Scientist: The target is a DUF1330 domain-containing protein from a Gemmatimonadota bacterium, with this sequence: MAVYKMIRIRVHDRDRCATYTRAASAALARHGGELLYQNERDAATRILVVRFPDAASSWAHQGDPEVQQALSTARGSFTRDIVALEGGP

The starting design is a 90-residue minibinder: MALMSRKDLYELLIELYEAMIEIMEKRGIDPEEIKRLLEELKRAKENGEDDLELILKGFAIVFQFFAYVYDKNGGGPFFSNNFVLSFYRD

The two are predicted to dock like this:
Amino acid sequence: MAVYKMIRIRVHDRDRCATYTRAASAALARHGGELLYQNERDAATRILVVRFPDAASSWAHQGDPEVQQALSTARGSFTRDIVALEGGP
Amino acid sequence: MALMSRKDLYELLIELYEAMIEIMEKRGIDPEEIKRLLEELKRAKENGEDDLELILKGFAIVFQFFAYVYDKNGGGPFFSNNFVLSFYRD
């Protein structure tokens, strides 16, 4: 059952946030994630919609060692608000 | 536990609804109902309202749009018993 995440990123430091964003995006493919929507790159507020095939894949992406290291390195460079929705049986 | 404020939730919804309208217009889908809900969300945010029912309805519609309209999966459930919502900030 698919999981959809609606993500708002408020960027405080563009370079550190970009490093995190690249790592998180690269990890999507490793965990079956797909980027369905993102607003324009230069906005200080970024809106993303991503889909994972199931909850386990979503959790594996969040727990991915490279994602977690990039998140730790980028701490303070952005705020991330996430709404996760899963539908169906 | 919800980590996002009511204002943060309205702001996210407003951004998502603007995105949905843009996609609908590009695809020739009538956005009138989504535009009406967008105005309702903007009023609720400006007035500082704490309307949980509107917020939950708002996210259910976003889910239907991306899961069934945008993704072209079609015919999927809109109803709340088919959704699990989680809100967090990090």

How does it sit?

Colleague: Its first and third helices lie across the target's strands, covering Tyr4, Met6, Tyr37, Ile47 and Val83 there. The binder's C-terminal strand, residues 84 to 90, pairs backbone to backbone with the target's strand from Arg80 to Glu86. All the structures and binding effects here are computed estimates that experiments would have to confirm.

Scientist: How would you characterise the impact of phenylalanine in place of the binder's Leu12?

Colleague: The bound state is predicted to be stabilised. In the first helix, leucine touches only the target's Val83. The ring keeps that contact and reaches Met6, Ile7, Arg8, Ile47 and Asp81, probably filling space that leucine leaves open. This variant becomes the reference, the design that further mutations are made on and compared with.

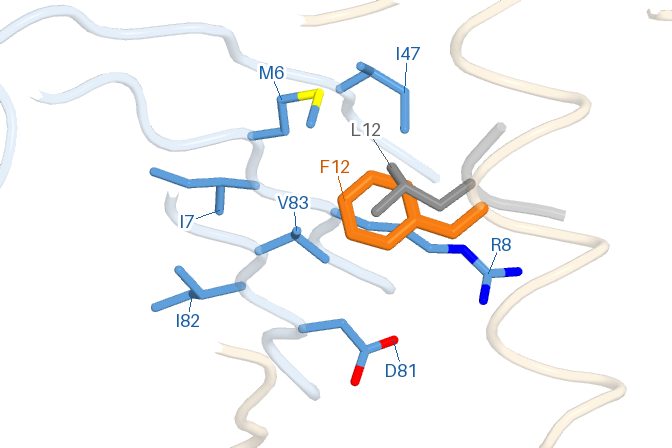
Phenylalanine (orange) in place of Leu12 (gray), with target residues in blue, including Met6, Arg8, Ile47 and Val83. Here and below, any dashes link polar atoms that lie close in one sampled model; some don't hold up in repeat predictions, and the text doesn't count them.

Scientist: Consider leucine in place of Phe66. Does it raise, lower or preserve binding?

Colleague: It lowers predicted binding sharply. From the third helix, Phe66 rests against the target's Tyr37 and Val49. With leucine, no reliable bound arrangement emerges, so I can't describe new contacts. The broad ring may be needed to seat this helix. Phe66 stays.

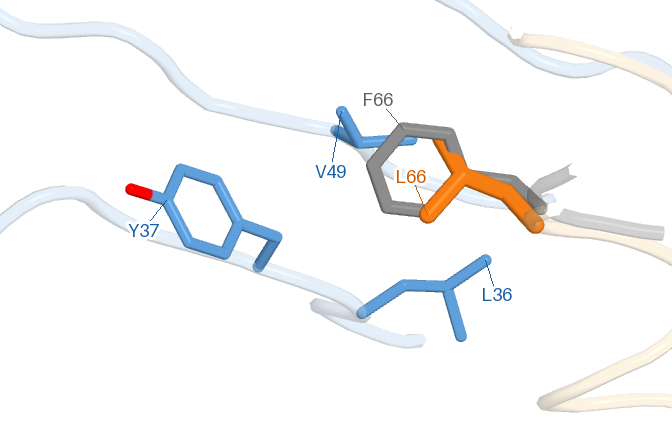
Leucine in place of Phe66, with the target's Leu36, Tyr37 and Val49.

Scientist: Is isoleucine in place of Ala67 an upgrade over the reference?

Colleague: Yes, a predicted upgrade. Both residues touch the target's Tyr4, but the larger side chain plausibly covers more of its ring. The binder's Phe66 also gains the target's Met6, while its Glu15, Ala19 and Phe59 lose some packing. Ile67 is carried forward.

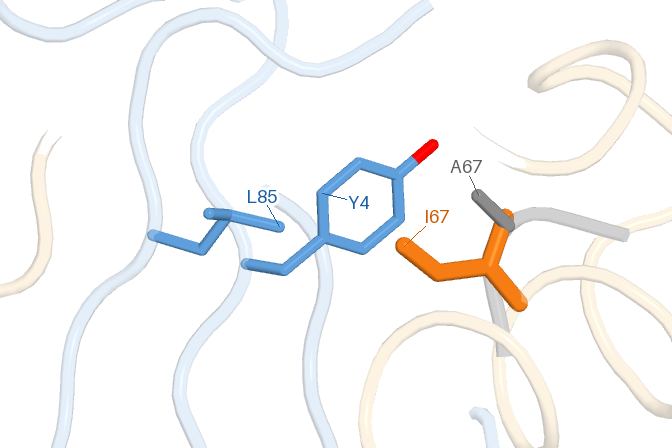
Isoleucine in place of Ala67, with the target's Tyr4 and Leu85.

Scientist: Tell me whether phenylalanine in place of Gly76, with asparagine in place of Val84, raises, lowers or preserves binding.

Colleague: The pair is expected to preserve it. Loop position 76 makes no lasting contact with either residue. Position 84 hydrogen-bonds to the target's Glu86 through the backbone, which asparagine does just as valine does. Neither mutation is kept.

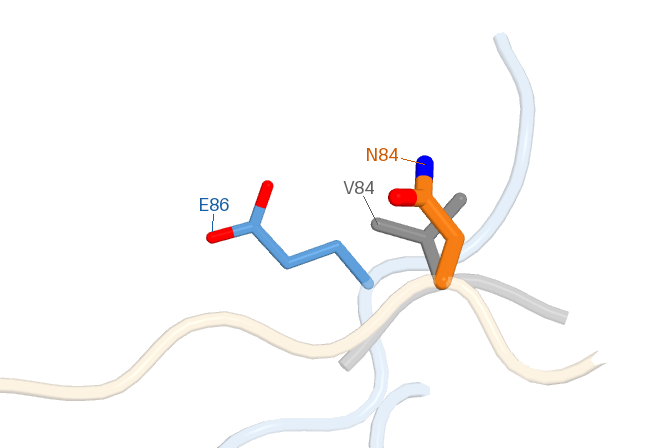
Asparagine in place of Val84, with the target's Glu86.

Scientist: What does isoleucine in place of Phe12 do to the bound state?

Colleague: It destabilises the modelled complex. Isoleucine still touches the target's Arg8 and Asp81 but loses Met6, Ile7 and Val83, and the binder's Val62 and Phe66 also come off Met6. Both leucine and isoleucine trail phenylalanine here, suggesting that the site needs the ring's size and shape as well as hydrophobicity. Phe12 remains.

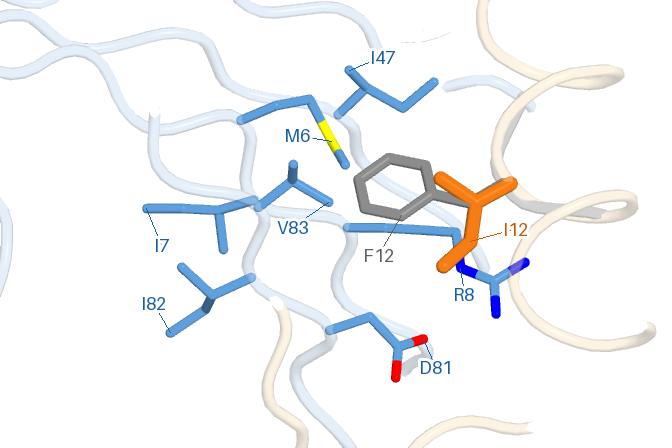
Isoleucine in place of Phe12, with target residues including Met6, Ile7, Arg8, Asp81 and Val83.

Scientist: Take serine in place of Phe78, plus valine in place of the binder's Leu85. Does binding rise, fall or hold?

Colleague: It falls, by prediction. Both original side chains lean on the target's own Leu85. Serine loses that contact, and the shorter valine only grazes the target's Val83, Ala84 and Leu85. The binder's Pro77 picks up the target's Tyr4 and Leu85, apparently without compensating. Either mutation could be responsible, and both are dropped.

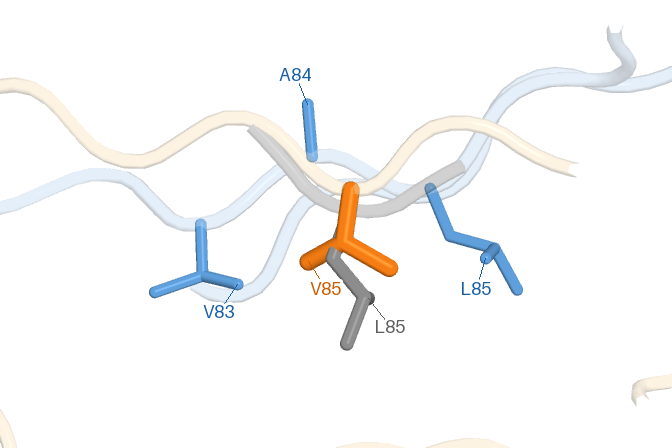
Valine in place of the binder's Leu85, with the target's Val83, Ala84 and Leu85.

Scientist: Is phenylalanine in place of Tyr70, together with lysine in place of Asn73, an upgrade?

Colleague: Yes, in the predictions. At the end of the third helix, Phe70 sits against the target's Leu36 and Tyr37 just as tyrosine does. Asn73 only brushes the target's Glu34 and Arg51, whereas lysine lies against Arg51 despite their shared positive charge. Its long hydrocarbon stem may add useful packing, but I can't separate the mutations' effects. Both enter the reference.

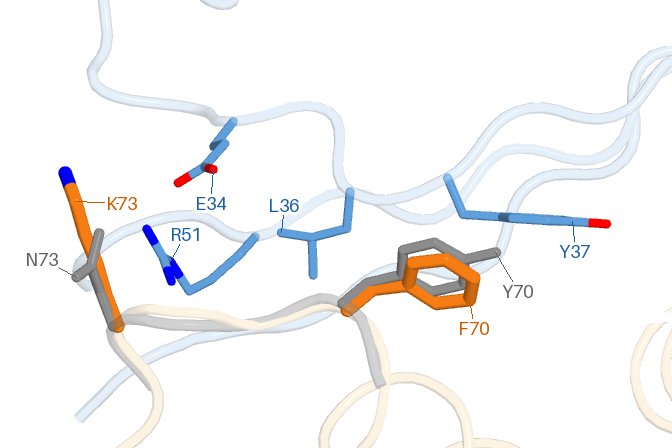
Phenylalanine in place of Tyr70 and lysine in place of Asn73, with the target's Glu34, Leu36, Tyr37 and Arg51.

Scientist: Say what happens to binding with leucine in place of Phe63 and glutamate in place of Phe70.

Colleague: Predicted binding drops a long way. Phe63 spans the target's Tyr4, Met6, Val83, Ala84 and Leu85, and leucine keeps only Tyr4 and Leu85. Glu70 retains the target's Tyr37 but loses Leu36, placing a charge against a largely nonpolar patch. The binder's Leu16 and Phe66 also leave Met6. Either mutation could be costly, and both rings stay.

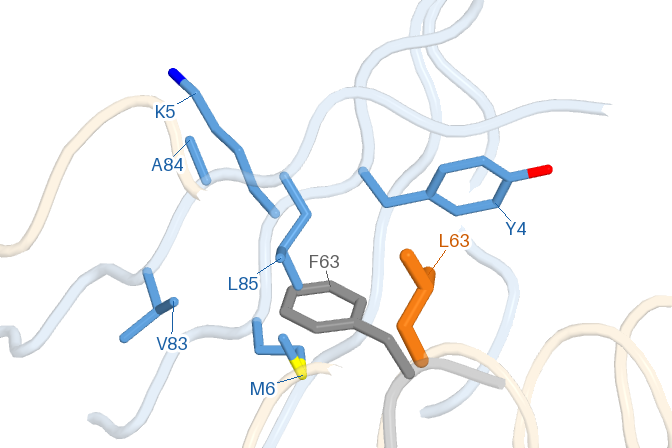
Leucine in place of Phe63, with the target's Tyr4, Lys5, Met6, Val83, Ala84 and Leu85.

Scientist: How does arginine in place of Val84 affect the bound state?

Colleague: It is essentially unaltered in the prediction. The backbone hydrogen bond to the target's Glu86 persists, and no salt bridge appears despite the opposite charges. The reference keeps valine.

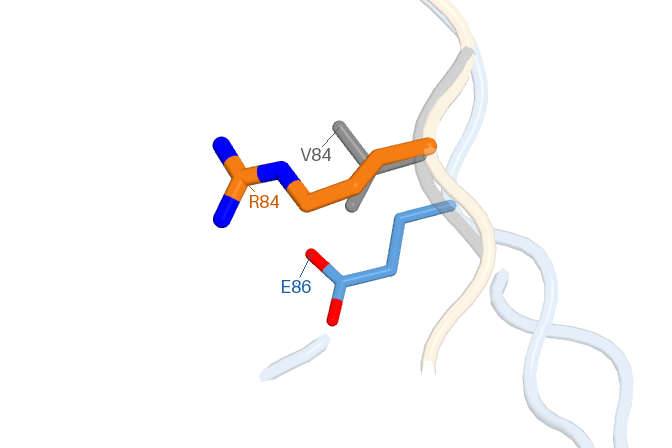
Arginine in place of Val84, with the target's Glu86.

Scientist: Consider serine in place of Asp90. Does it strengthen, weaken or preserve binding?

Colleague: It preserves predicted binding. This terminal residue keeps its backbone bond to the target's Arg80 and trades a salt bridge for a hydrogen bond to the same arginine, which may be a roughly even exchange. Asp90 stays.

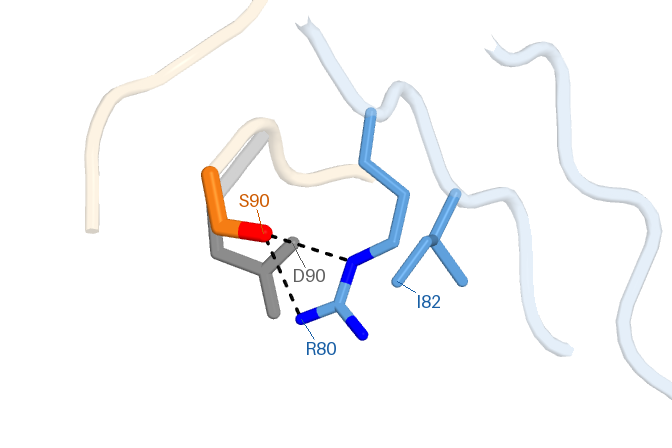
Serine in place of Asp90, with the target's Arg80 and Ile82.

Scientist: Does tyrosine in place of Phe59, with alanine in place of Val62, improve on the reference?

Colleague: Yes, it's a computed upgrade. In the third helix, position 59 still touches the target's Val83, and position 62 still touches Met6. The binder's Phe63 newly reaches the target's Lys5. A smaller residue at 62 might let the helix settle closer, but the contacts don't really explain the gain or apportion it. Both mutations are carried forward.

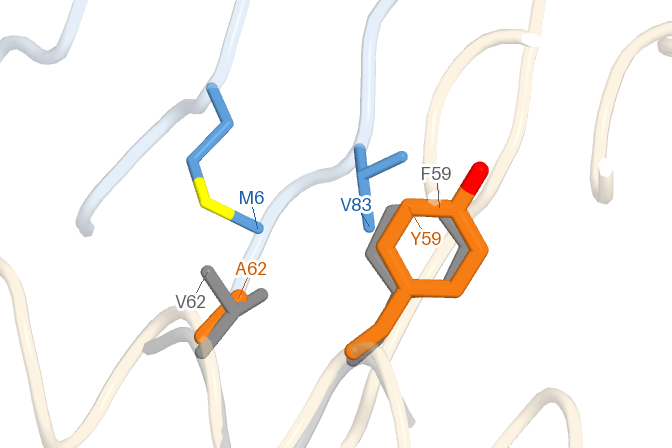
Tyrosine in place of Phe59 and alanine in place of Val62, with the target's Met6 and Val83.

Scientist: On this new reference, does arginine in place of Val84 raise, lower or preserve binding?

Colleague: It is again predicted to preserve it. As with valine and asparagine, the link to the target's Glu86 runs through the backbone, so the side chain seems to matter little. Valine remains.

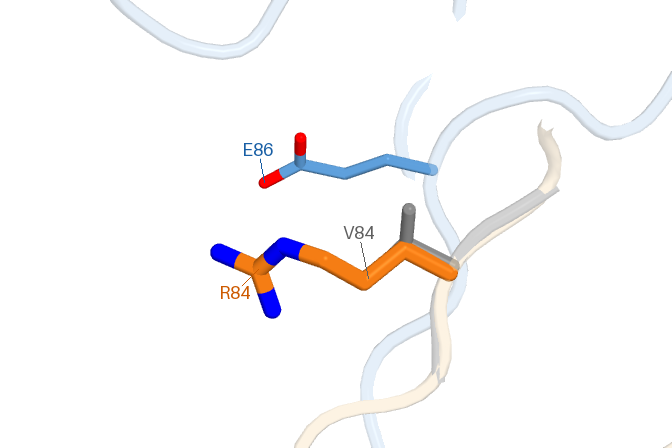
Arginine in place of Val84, shown with the target's Glu86.

Scientist: How would you describe the effect of methionine in place of Glu15?

Colleague: The modelled bound state is about as stable as before. This first-helix position gives up a salt bridge to the target's Arg8 and instead lies against Arg8 and Thr45. The bridges from the binder's Glu11 to Arg8 and from its Glu18 to the target's Arg41 also disappear. New packing may offset the lost charge pairs. The mutation isn't kept.

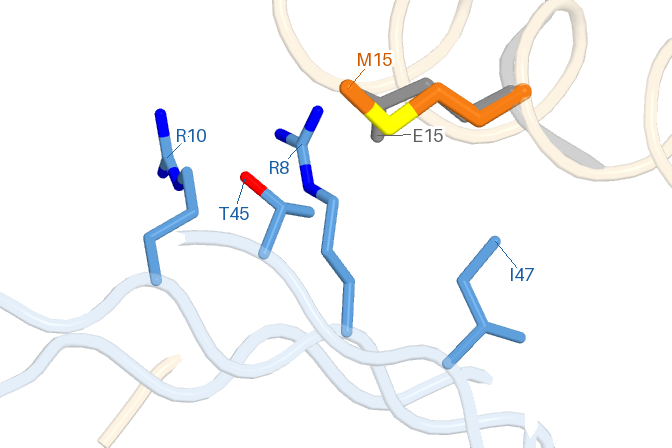
Methionine in place of Glu15, with the target's Arg8, Arg10, Thr45 and Ile47.

Scientist: Now combine arginine in place of Val84 with serine in place of Asp90. Does binding go up, go down or hold?

Colleague: It is expected to hold. The backbone bonds to the target's Glu86 and Arg80 survive, and serine again replaces the salt bridge with a hydrogen bond. The reference is unchanged.

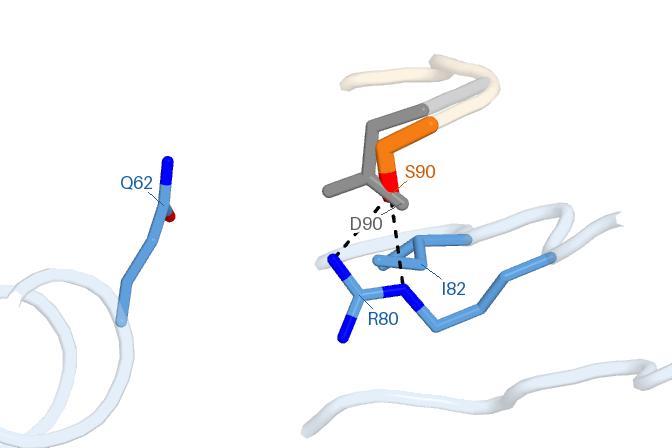
Serine in place of Asp90, with the target's Gln62, Arg80 and Ile82.

Scientist: Is serine in place of Asp90, alone on this reference, an upgrade?

Colleague: No, it's a predicted sideways move, with the same exchange at the target's Arg80. A negative charge appears to be optional here. Aspartate stays.

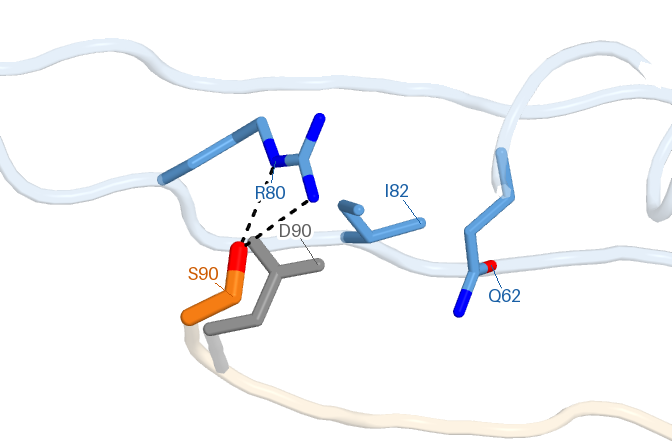
Serine in place of Asp90, shown with the target's Gln62, Arg80 and Ile82.

Scientist: Tell me how binding responds to aspartate in place of Glu15 and isoleucine in place of Phe87.

Colleague: Predicted binding is preserved. The shorter acid still forms a salt bridge with the target's Arg8, and Ile87 touches the target's Val83 as the ring does, so each seems to fill the old role. Smaller gains and losses occur elsewhere. Neither mutation is adopted.

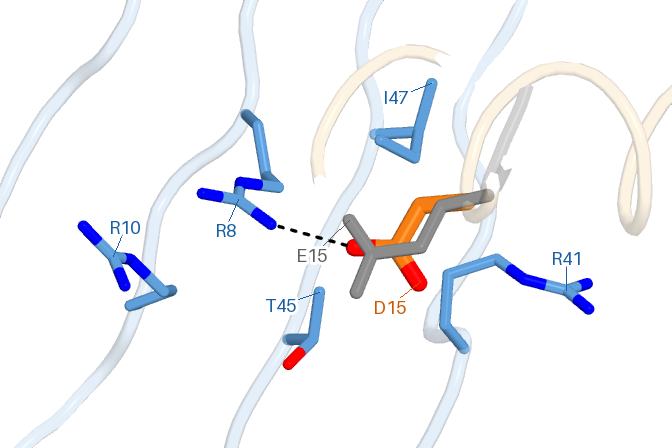
Aspartate in place of Glu15, with target residues including Arg8, Arg10 and Arg41.

Scientist: What is the impact of glycine in place of Tyr88 on the bound state?

Colleague: It is computed to be largely unaltered. Tyrosine hydrogen-bonds to the target's Lys5 and rests on Ile82, while glycine keeps only the backbone bond to Ile82. Strand pairing may be what counts here, though the contacts don't show why losing a whole ring costs so little. Tyr88 remains.

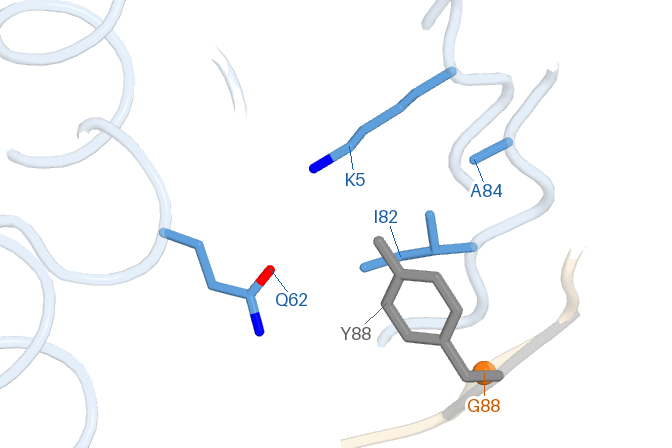
Glycine in place of Tyr88, with the target's Lys5, Gln62, Ile82 and Ala84.

Scientist: Consider methionine in place of Glu15 with isoleucine in place of Phe79. Do they raise, lower or preserve binding?

Colleague: They preserve it in the prediction. Methionine lies against the target's Arg8, Arg41, Thr45 and Ile47, while the salt bridges from binder positions 11, 15 and 18 are lost again. In the loop, Ile79 loses the ring's contact with the target's Leu85. The gains and losses may cancel, and neither mutation is kept.

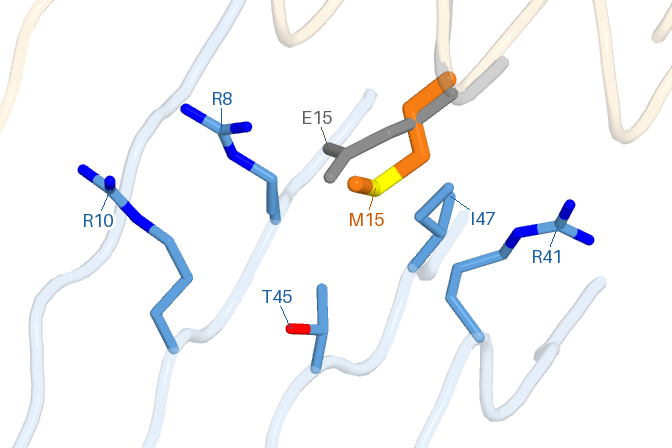
Methionine in place of Glu15, with the target's Arg8, Arg10, Arg41, Thr45 and Ile47.

Scientist: Which design comes out best overall?

Colleague: The one carrying Phe12, Tyr59, Ala62, Ile67, Phe70 and Lys73. It has a confidently modelled interface and is predicted to bind far better than the start. Its sequence is: MALMSRKDLYEFLIELYEAMIEIMEKRGIDPEEIKRLLEELKRAKENGEDDLELILKGYAIAFQFFIYVFDKKGGGPFFSNNFVLSFYRD

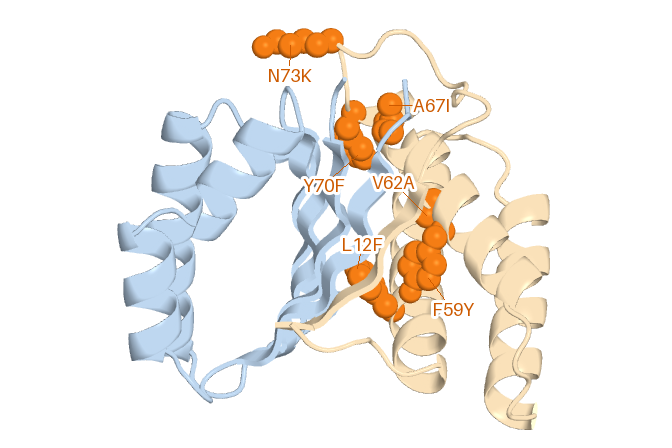
The final complex, with the target pale blue, the binder pale orange and side chains that differ from the start as orange spheres.

Scientist: So what does this target want from a binder?

Colleague: The predictions favor broad hydrophobic cover of its strands. That means aromatic rings at binder position 12, over the target's Met6, Arg8 and Val83, and at 66, over Tyr37 and Val49, plus a bulky nonpolar residue at 67 against Tyr4. Rings at 63 and 70 look valuable too, though their loss is only seen in combination. Tyr59 with Ala62, and Phe70 with Lys73, are favored as pairs.

The binder's terminal strand seems to need mainly its backbone pairing, with latitude in the side chains at 84, 88 and 90. Position 15 accepts either an acid or methionine. The predictions argue against smaller aliphatic residues at 12 or 66, against leucine at 63 combined with a charge at 70, and against trimming binder positions 78 and 85 together where they cover the target's Leu85.